Researcher: The target is a PRC-barrel domain-containing protein from Thermococci: MVMRLSAIYGKQIYNTKGNYVGYVDEVLIEIDQGCGRVLALVLPGEKVGVPYDRVTAIGDIILVRAKEE

The starting nanobody, numbered sequentially along its chain, is: QVQLVESGGGLVQPGGSLRLSCAASGFTVSTYDMAWFRQAPGKEREGVSWLLTIGNLTTYVDSVKDRFTISRHNANNTVYLQMNMLKPEDTAIYYCAAAKDVELWGREEYYDYWGQGTQVTVSS

Backbone model:
């Protein structure tokens, strides 16, 4: 699936338990000789974010795997 | 049995350097999200630096960026925090933490394993 970064900025992020996590302020990508992958979605104000391998779905909102236990 | 043991803290003058070590046992550090947190006197514990499994991404809070470097040495299963250009406001107990699965890397409640902490004091 191909998605534009402009479609991701500002999307709300919820976890799989239904709790609000934040919204996308920046996207960190790894660029390696014309090949790129998303590493993280960064939240405003905290300088921290969600590792992208925890994202389970992207639609009207972004869904991330909730911490178990 | 999972265990994290920090070492390398001490007293240092402003502008000085220290290297903290976090020796891990019971798991392989390269398969966990690793972090350093710190707690200054009278303040809540806060995140400092993270080394994530995805992409081996290293990240830092702005106040330590370009002064602190987090790294991993897999042969001895140890994570390091190199702290340069230390300031009095860096004075705190520094904790190593590990998690298999974080939602947000900056929240301490997502970390399952913690070391005992090591004191860093920056004073003239």
């Amino acid at each position: 699936m191909v998605m534009r970064l402009s479609a991701i900025y500002g999307k709300q992020i919820y976890n799989t338990k239904g709790n609000y996590v934040g919204y996308v302020d920046e996207v960190l990508i790894e660029i390696d000789q014309g090949c790129g992958r998303v590493l993280a979605l960064v939240l405003p104000g905290e300088k921290v974010g969600v590792p992208y391998d925890r994202v389970t779905a992207i639609g009207d909102i972004i869904l991330v795997r909730a911490k178990e236990e | 049995q999972v265990q994290l043991v920090e070492s390398g803290g001490g007293l240092v003058q402003p502008g000085g350097s220290l290297r903290l070590s976090c020796a891990a046992s019971g798991f392989t550090v390269s398969t966990y999200d690793m972090a350093w947190f710190r707690q200054a006197p009278g303040k809540e514990r806060e995140g400092v630096s993270w080394l994530l499994t995805i992409g081996n991404l290293t990240t830092y809070v702005d106040s330590v960026k370009d002064r602190f470097t987090i790294s991993r040495h897999n042969a001895n299963n140890t994570v390091y925090l190199q702290m340069n250009m230390l300031k009095p406001e860096d004075t705190a107990i520094y904790y190593c933490a590990a998690a298999k699965d974080v939602e947000l890397w900056g929240r301490e409640e997502y970390y399952d394993y913690w070391g005992q902490g090591t004191q860093v004091t920056v004073s003239s």

Modeller: Every structure and effect on binding here is a model's prediction, with no assay behind it.

Researcher: The first variant is L104Y, in the binder's CDR3, where leucine rests against target V21, L43 and G49. How does it fare?

Modeller: It scores far below the starting design. No reliable pose emerges, so I can only infer that the larger, stiffer side chain is hard to accommodate in the loop as it stands.

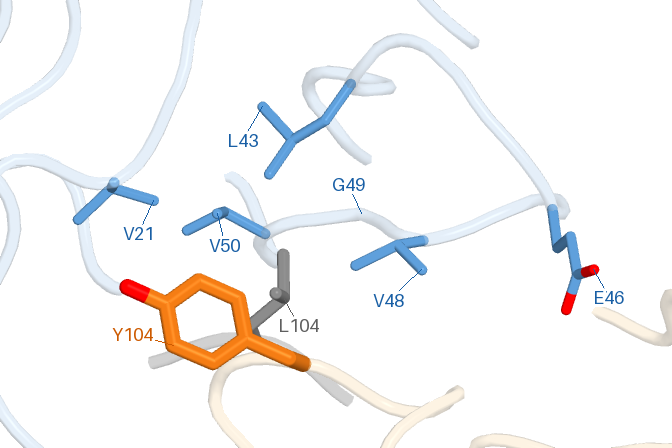
L104Y near target V21, L43 and G49, with the old side chain gray, the new one orange and target residues blue. Throughout, dashed lines are the polar contacts of just the one model drawn; the text counts only contacts that most of the models share.

Researcher: What about L104N with W105Y? The tryptophan lies across target A40 and V48 through P51, and pairs its backbone with G49.

Modeller: Predicted affinity is lower. N104 hydrogen-bonds to target E46 but leaves V21 and L43. Y105 keeps the backbone pairing while losing target A40 and V50. Both edits give up nonpolar contact, which probably outweighs the new bond.

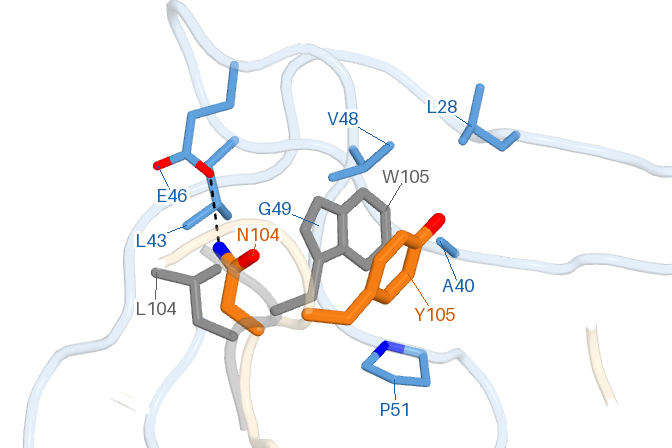
W105Y and L104N near target A40, L43, E46 and G49.

Researcher: Next are V102L and Y110L, both in CDR3. The valine touches target P51, and the tyrosine leans on target K67.

Modeller: This variant is expected to be a stronger binder and becomes the running best. L102 only grazes target P51 and R54, L110 stays against K67, and a backbone hydrogen bond to K67 passes from binder D101 to K100. The loop may settle better, but the contacts don't clearly explain the gain or credit either edit.

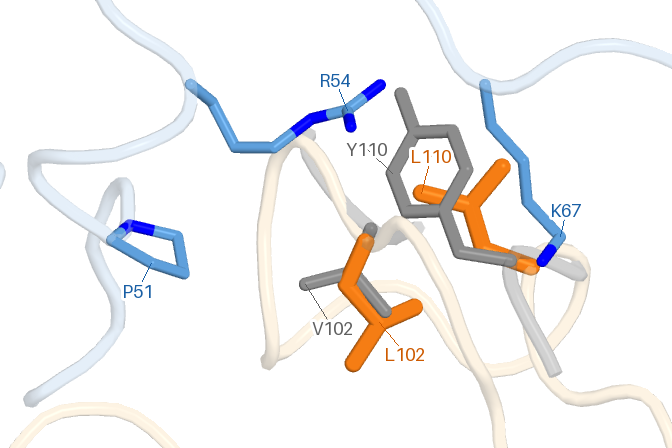
V102L and Y110L beside target P51, R54 and K67.

Researcher: On that design, what do D101S and L110R do? D101 forms a salt bridge with target R54, and L110 contacts target K67.

Modeller: Predicted affinity is much lower. Serine loses the bridge, and R110 sits against target K67. Removing a negative charge and adding a positive one likely suits this basic patch poorly. Binder L104 also slips off target L43 and G49.

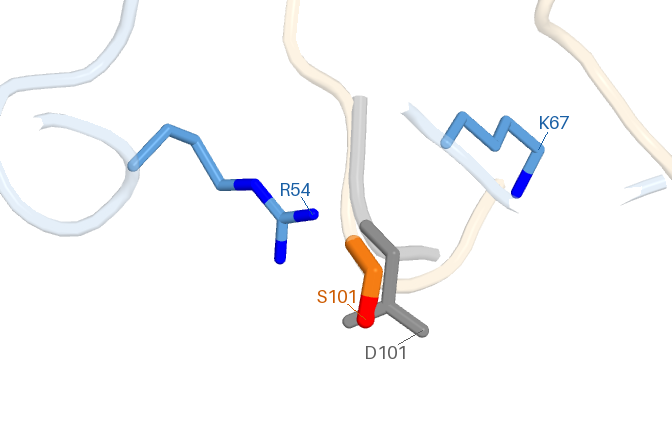
D101S beside target R54 and K67.

Researcher: Suppose L104Y comes with E109S. L104 now touches target V21, L43, V48 and G49, while E109 has no lasting contact.

Modeller: The pair scores far below the running best. Y104 keeps target V21 and V48 and reaches V50, but leaves L43 and G49, and S109 makes no lasting contact either. The ring may sit less snugly here than leucine.

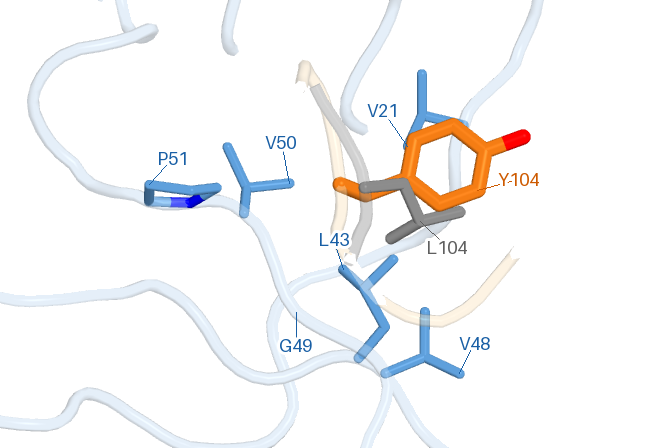
L104Y among target V21, L43, V48, G49 and V50.

Researcher: How about I54K with G106Q? I54, in CDR2, nestles against target L39, Y52 and D53, and G106, in CDR3, skims target V48.

Modeller: That is far inferior by the score, with no dependable pose. Lysine puts a charge on a partly nonpolar patch, and glutamine adds bulk and restricts a flexible backbone. Either could be responsible.

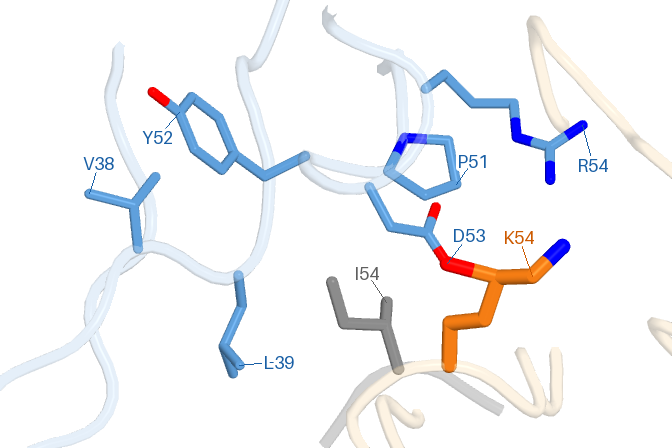
I54K near target L39, Y52 and D53.

Researcher: Take E103S with W105F. E103 hydrogen-bonds to target N15 and the K67 backbone, and touches A66. W105 holds its patch around target G49, plus a hydrogen bond to the K47 backbone.

Modeller: I expect a much weaker binder, and its placement is uncertain. Serine probably cannot reach glutamate's partners, while phenylalanine has less surface than tryptophan and no ring NH to donate a hydrogen bond.

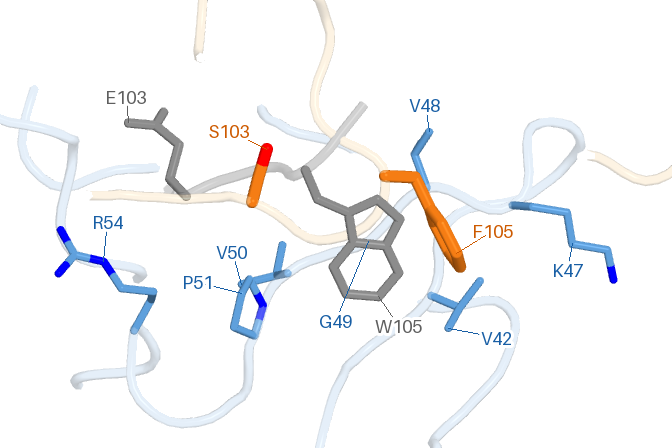
W105F and E103S laid onto the earlier design's pose, near target K47 through P51.

Researcher: And E103N with W105F, replacing the same two residues with those same contacts?

Modeller: It scores far below the running best, again without a trustworthy pose. Asparagine can hydrogen-bond, but is shorter than glutamate and uncharged. Since both variants change both positions, the shared W105F is only a suspect.

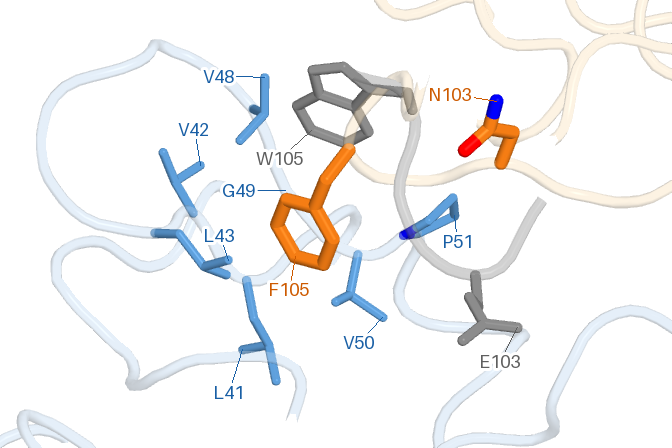
W105F and E103N laid onto the earlier design's pose, near target V48 through P51.

Researcher: What does L104Y do alone on the running best, where leucine meets target V21, L43, V48 and G49?

Modeller: Predicted affinity is far lower. Tyrosine again exchanges target L43 and G49 for V50. In these surroundings, then, the edit accounts for a large drop without E109S.

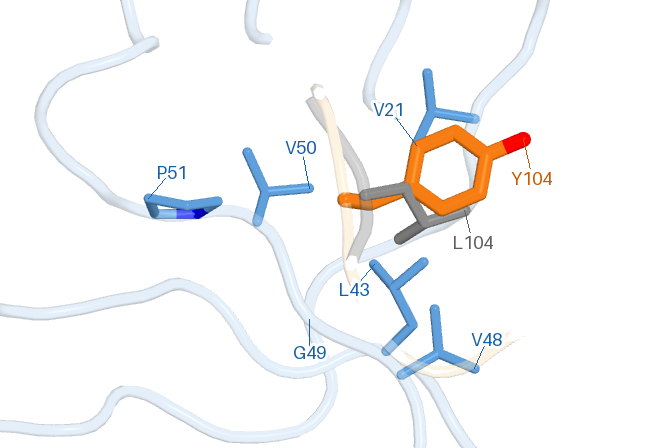
L104Y beside target V21, L43, G49 and V50.

Researcher: Now G55E with D101S. G55, in CDR2, brushes target E30, R37 and L39, and D101 has its salt bridge to target R54.

Modeller: By the score, this is greatly inferior. E55 gains a salt bridge to target R37, and binder D33 picks up R54, but S101 makes only glancing contacts. Binder L57 and L104 lose target L28 and G49, respectively. Both D101S variants fare badly, suggesting that the aspartate matters, though neither isolates it.

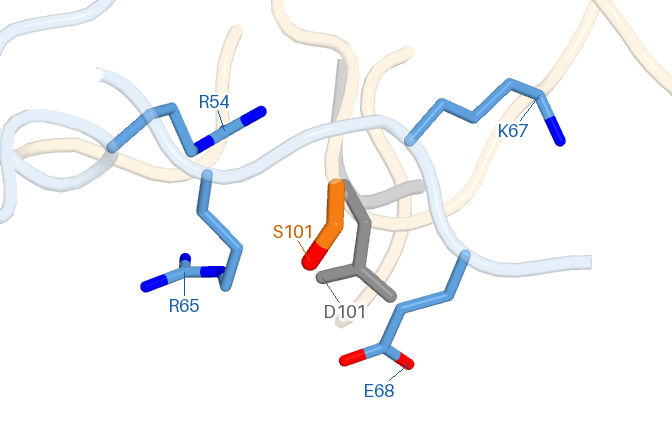
D101S near target R54, R65, K67 and E68.

Researcher: What happens with T59Y? This CDR2 threonine only just reaches target K47.

Modeller: It scores above the running best and takes its place. Y59 lies against target L28, V42 and E46 and hydrogen-bonds to the E46 backbone. In the framework, binder D62 engages target E46, and the binder's own E46 forms a salt bridge with target K47. Binder L104 and W105 shed some contacts, but the ring apparently more than compensates by covering nonpolar surface beyond threonine's reach.

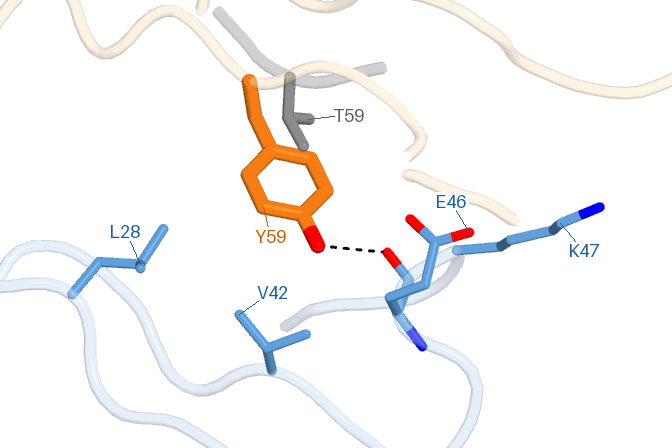
T59Y with target L28, V42, E46 and K47.

Researcher: From there, consider T53I with E103Q. T53, in CDR2, has no persistent contact, and E103 links to target N15, A66 and K67.

Modeller: The variant is expected to be a far weaker binder. I53 stays clear of the target. Q103 moves to target V64 and the R65 backbone, and binder W105 loses target V50. Glutamine has glutamate's length, so the charge or hydrogen-bond pattern may matter, although T53I could also disturb CDR2.

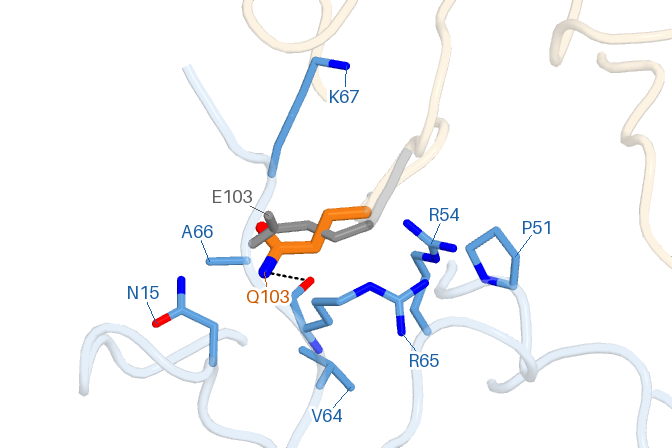
E103Q near target N15, V64, R65, A66 and K67.

Researcher: What about G106E, where glycine lightly contacts target K47 and V48?

Modeller: It scores far below the running best. E106 presses on target V48 without forming a salt bridge to K47, and binder D62 loses target E46. This spot may need glycine's small size or backbone freedom, which would also fit the G106Q variant.

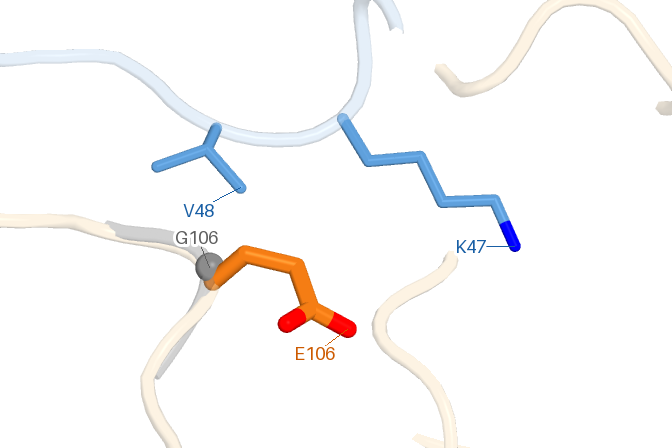
G106E next to target K47 and V48.

Researcher: Next comes L102T with L110Y. L102 grazes target P51 and R54, and L110 rests on target K67.

Modeller: Predicted affinity is much lower. The T102 backbone bonds to target R54, Y110 contacts K67, and binder D101 gains links to R65 and K67. Meanwhile, backbone bonds from binder K100 to target K67 and from D101 to R54 disappear. The leucines may support a better loop arrangement, but these exchanges hardly explain so large a drop.

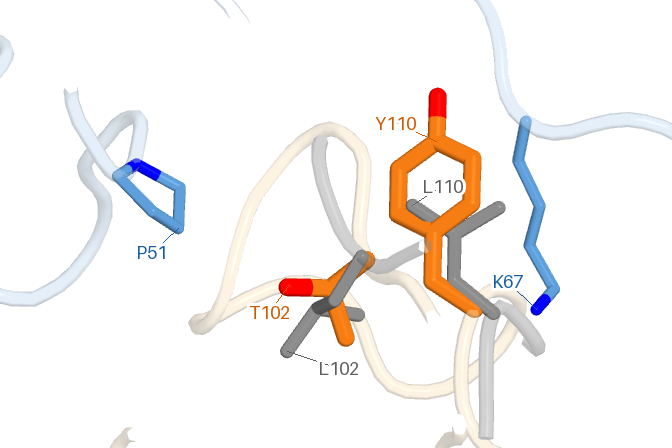
L102T and L110Y near target P51 and K67.

Researcher: How do I54V and L102I compare? I54 sits on target L39, Y52 and D53, and L102 is at the fringe of P51 and R54.

Modeller: They are far inferior by the score. V54 retains only target D53, and I102 remains marginal. Binder L57 loses target L28, and W105 loses V50. Valine is just one carbon shorter, but that may loosen CDR2's fit, while isoleucine's branching could also alter CDR3.

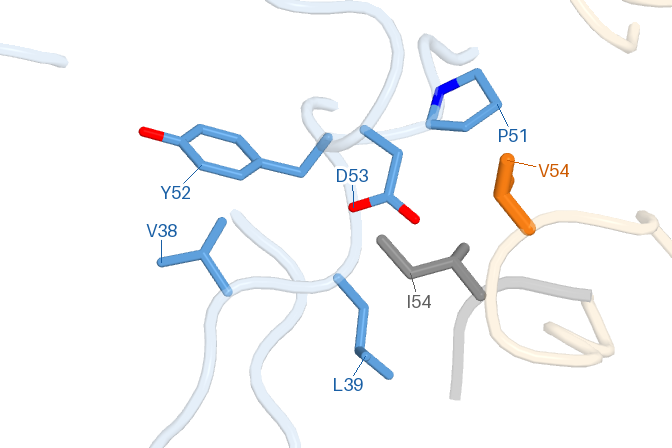
I54V beside target L39, Y52 and D53.

Researcher: And T58R, at a CDR2 position with no steady hold on the target?

Modeller: Predicted affinity is essentially unchanged, and the running best stays. Arginine finds no stable partner either, presumably because it lies outside the interface.

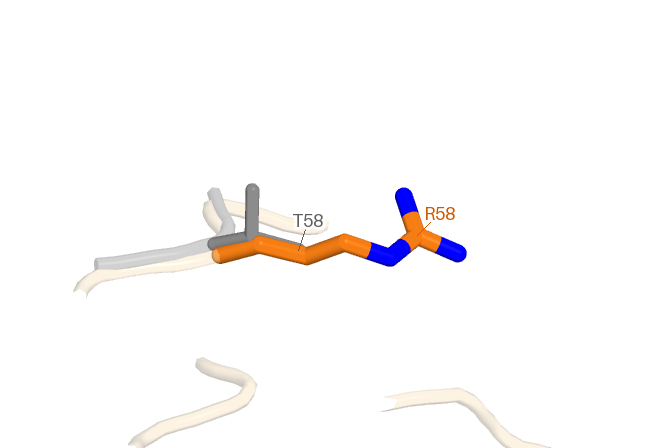
T58R, with no target residue close enough to draw.

Researcher: What of L102G with L110F, replacing the leucines that skim target P51 and R54 and lean on K67?

Modeller: I expect a weaker binder. The G102 backbone bonds to target R54, F110 contacts K67, and binder W50 and L104 gain target K47 and V50, respectively. Those additions don't explain a decline. Glycine may loosen the loop, or an aromatic ring may suit position 110 less than leucine.

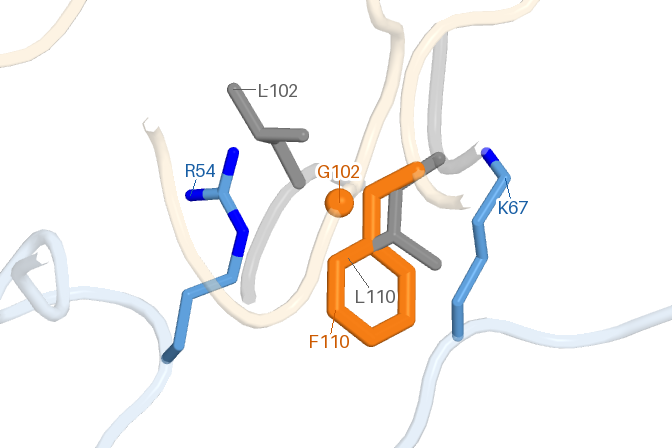
L102G and L110F beside target R54 and K67.

Researcher: Then there is L104Y with R107D, both in CDR3. L104 now touches target V21 and V48, which R107 only brushes.

Modeller: Predicted affinity is higher, making this the running best. Y104 lies against target V21 and K47, while D107 lightly touches E46 and K47. Binder G106 pairs its backbone with target K47, and W50 and Y59 gain V48. Y59 loses target E46, and the binder E46 salt bridge goes. Reversing the charge near target K47 may let the loop settle with room for tyrosine. However, the earlier L104Y variants also lacked Y59, so R107D cannot take sole credit.

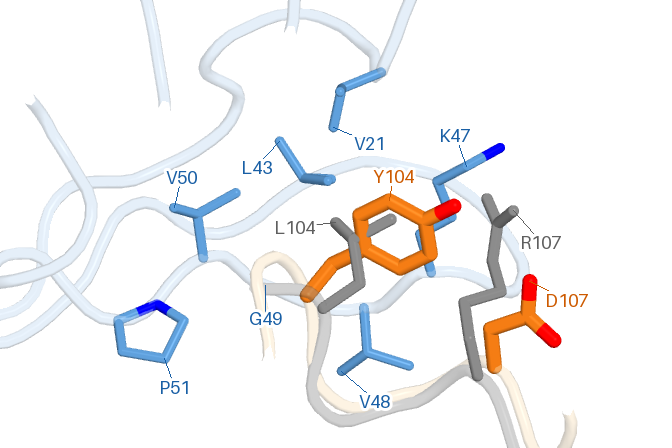
L104Y and R107D near target V21, K47 and V48.

Researcher: Which design is best overall?

Modeller: That last one, carrying T59Y, V102L, L104Y, R107D and Y110L. It scores far above the start and has a confidently predicted interface. Its sequence is: QVQLVESGGGLVQPGGSLRLSCAASGFTVSTYDMAWFRQAPGKEREGVSWLLTIGNLTYYVDSVKDRFTISRHNANNTVYLQMNMLKPEDTAIYYCAAAKDLEYWGDEELYDYWGQGTQVTVSS

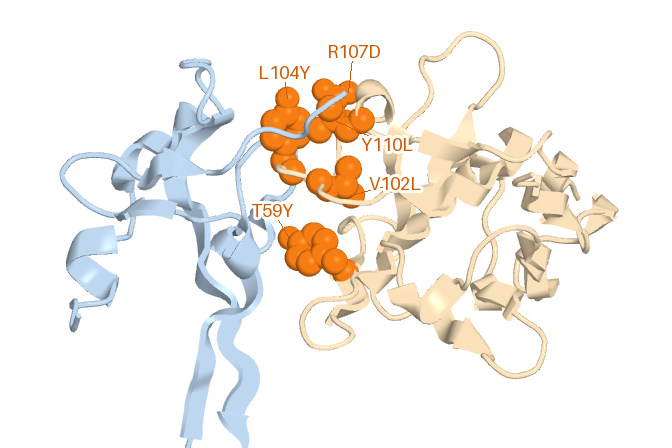
The final complex, with the target pale blue, the binder pale orange and side chains that differ from the start as orange spheres.

Researcher: What does this target want from a binder?

Modeller: The predictions favor broad nonpolar contact flanked by well-placed charges. Binder W105 covers target A40 and V48 through P51 and pairs its backbone with G49, with glycine preferred next door at 106. CDR2 supplies hydrophobic side chains: I54 against target L39 and Y52, L57 on L28 and L39, and the Y59 ring on L28, V42 and V48.

On the polar side, they favor acidic binder residues: D101 for target R54, D112 for K67, and E103 for N15 and the K67 backbone. Leucines at binder 102 and 110 are favored as a pair. Tyrosine at 104 is favored only in the design that also has Y59 and D107.

The predictions argue against shrinking binder I54 or W105, neutralizing D101 or E103, and adding a side chain at 106, though most of that evidence comes from paired edits. They also leave binder E44 close to target E46, a possible repulsion that no variant addresses.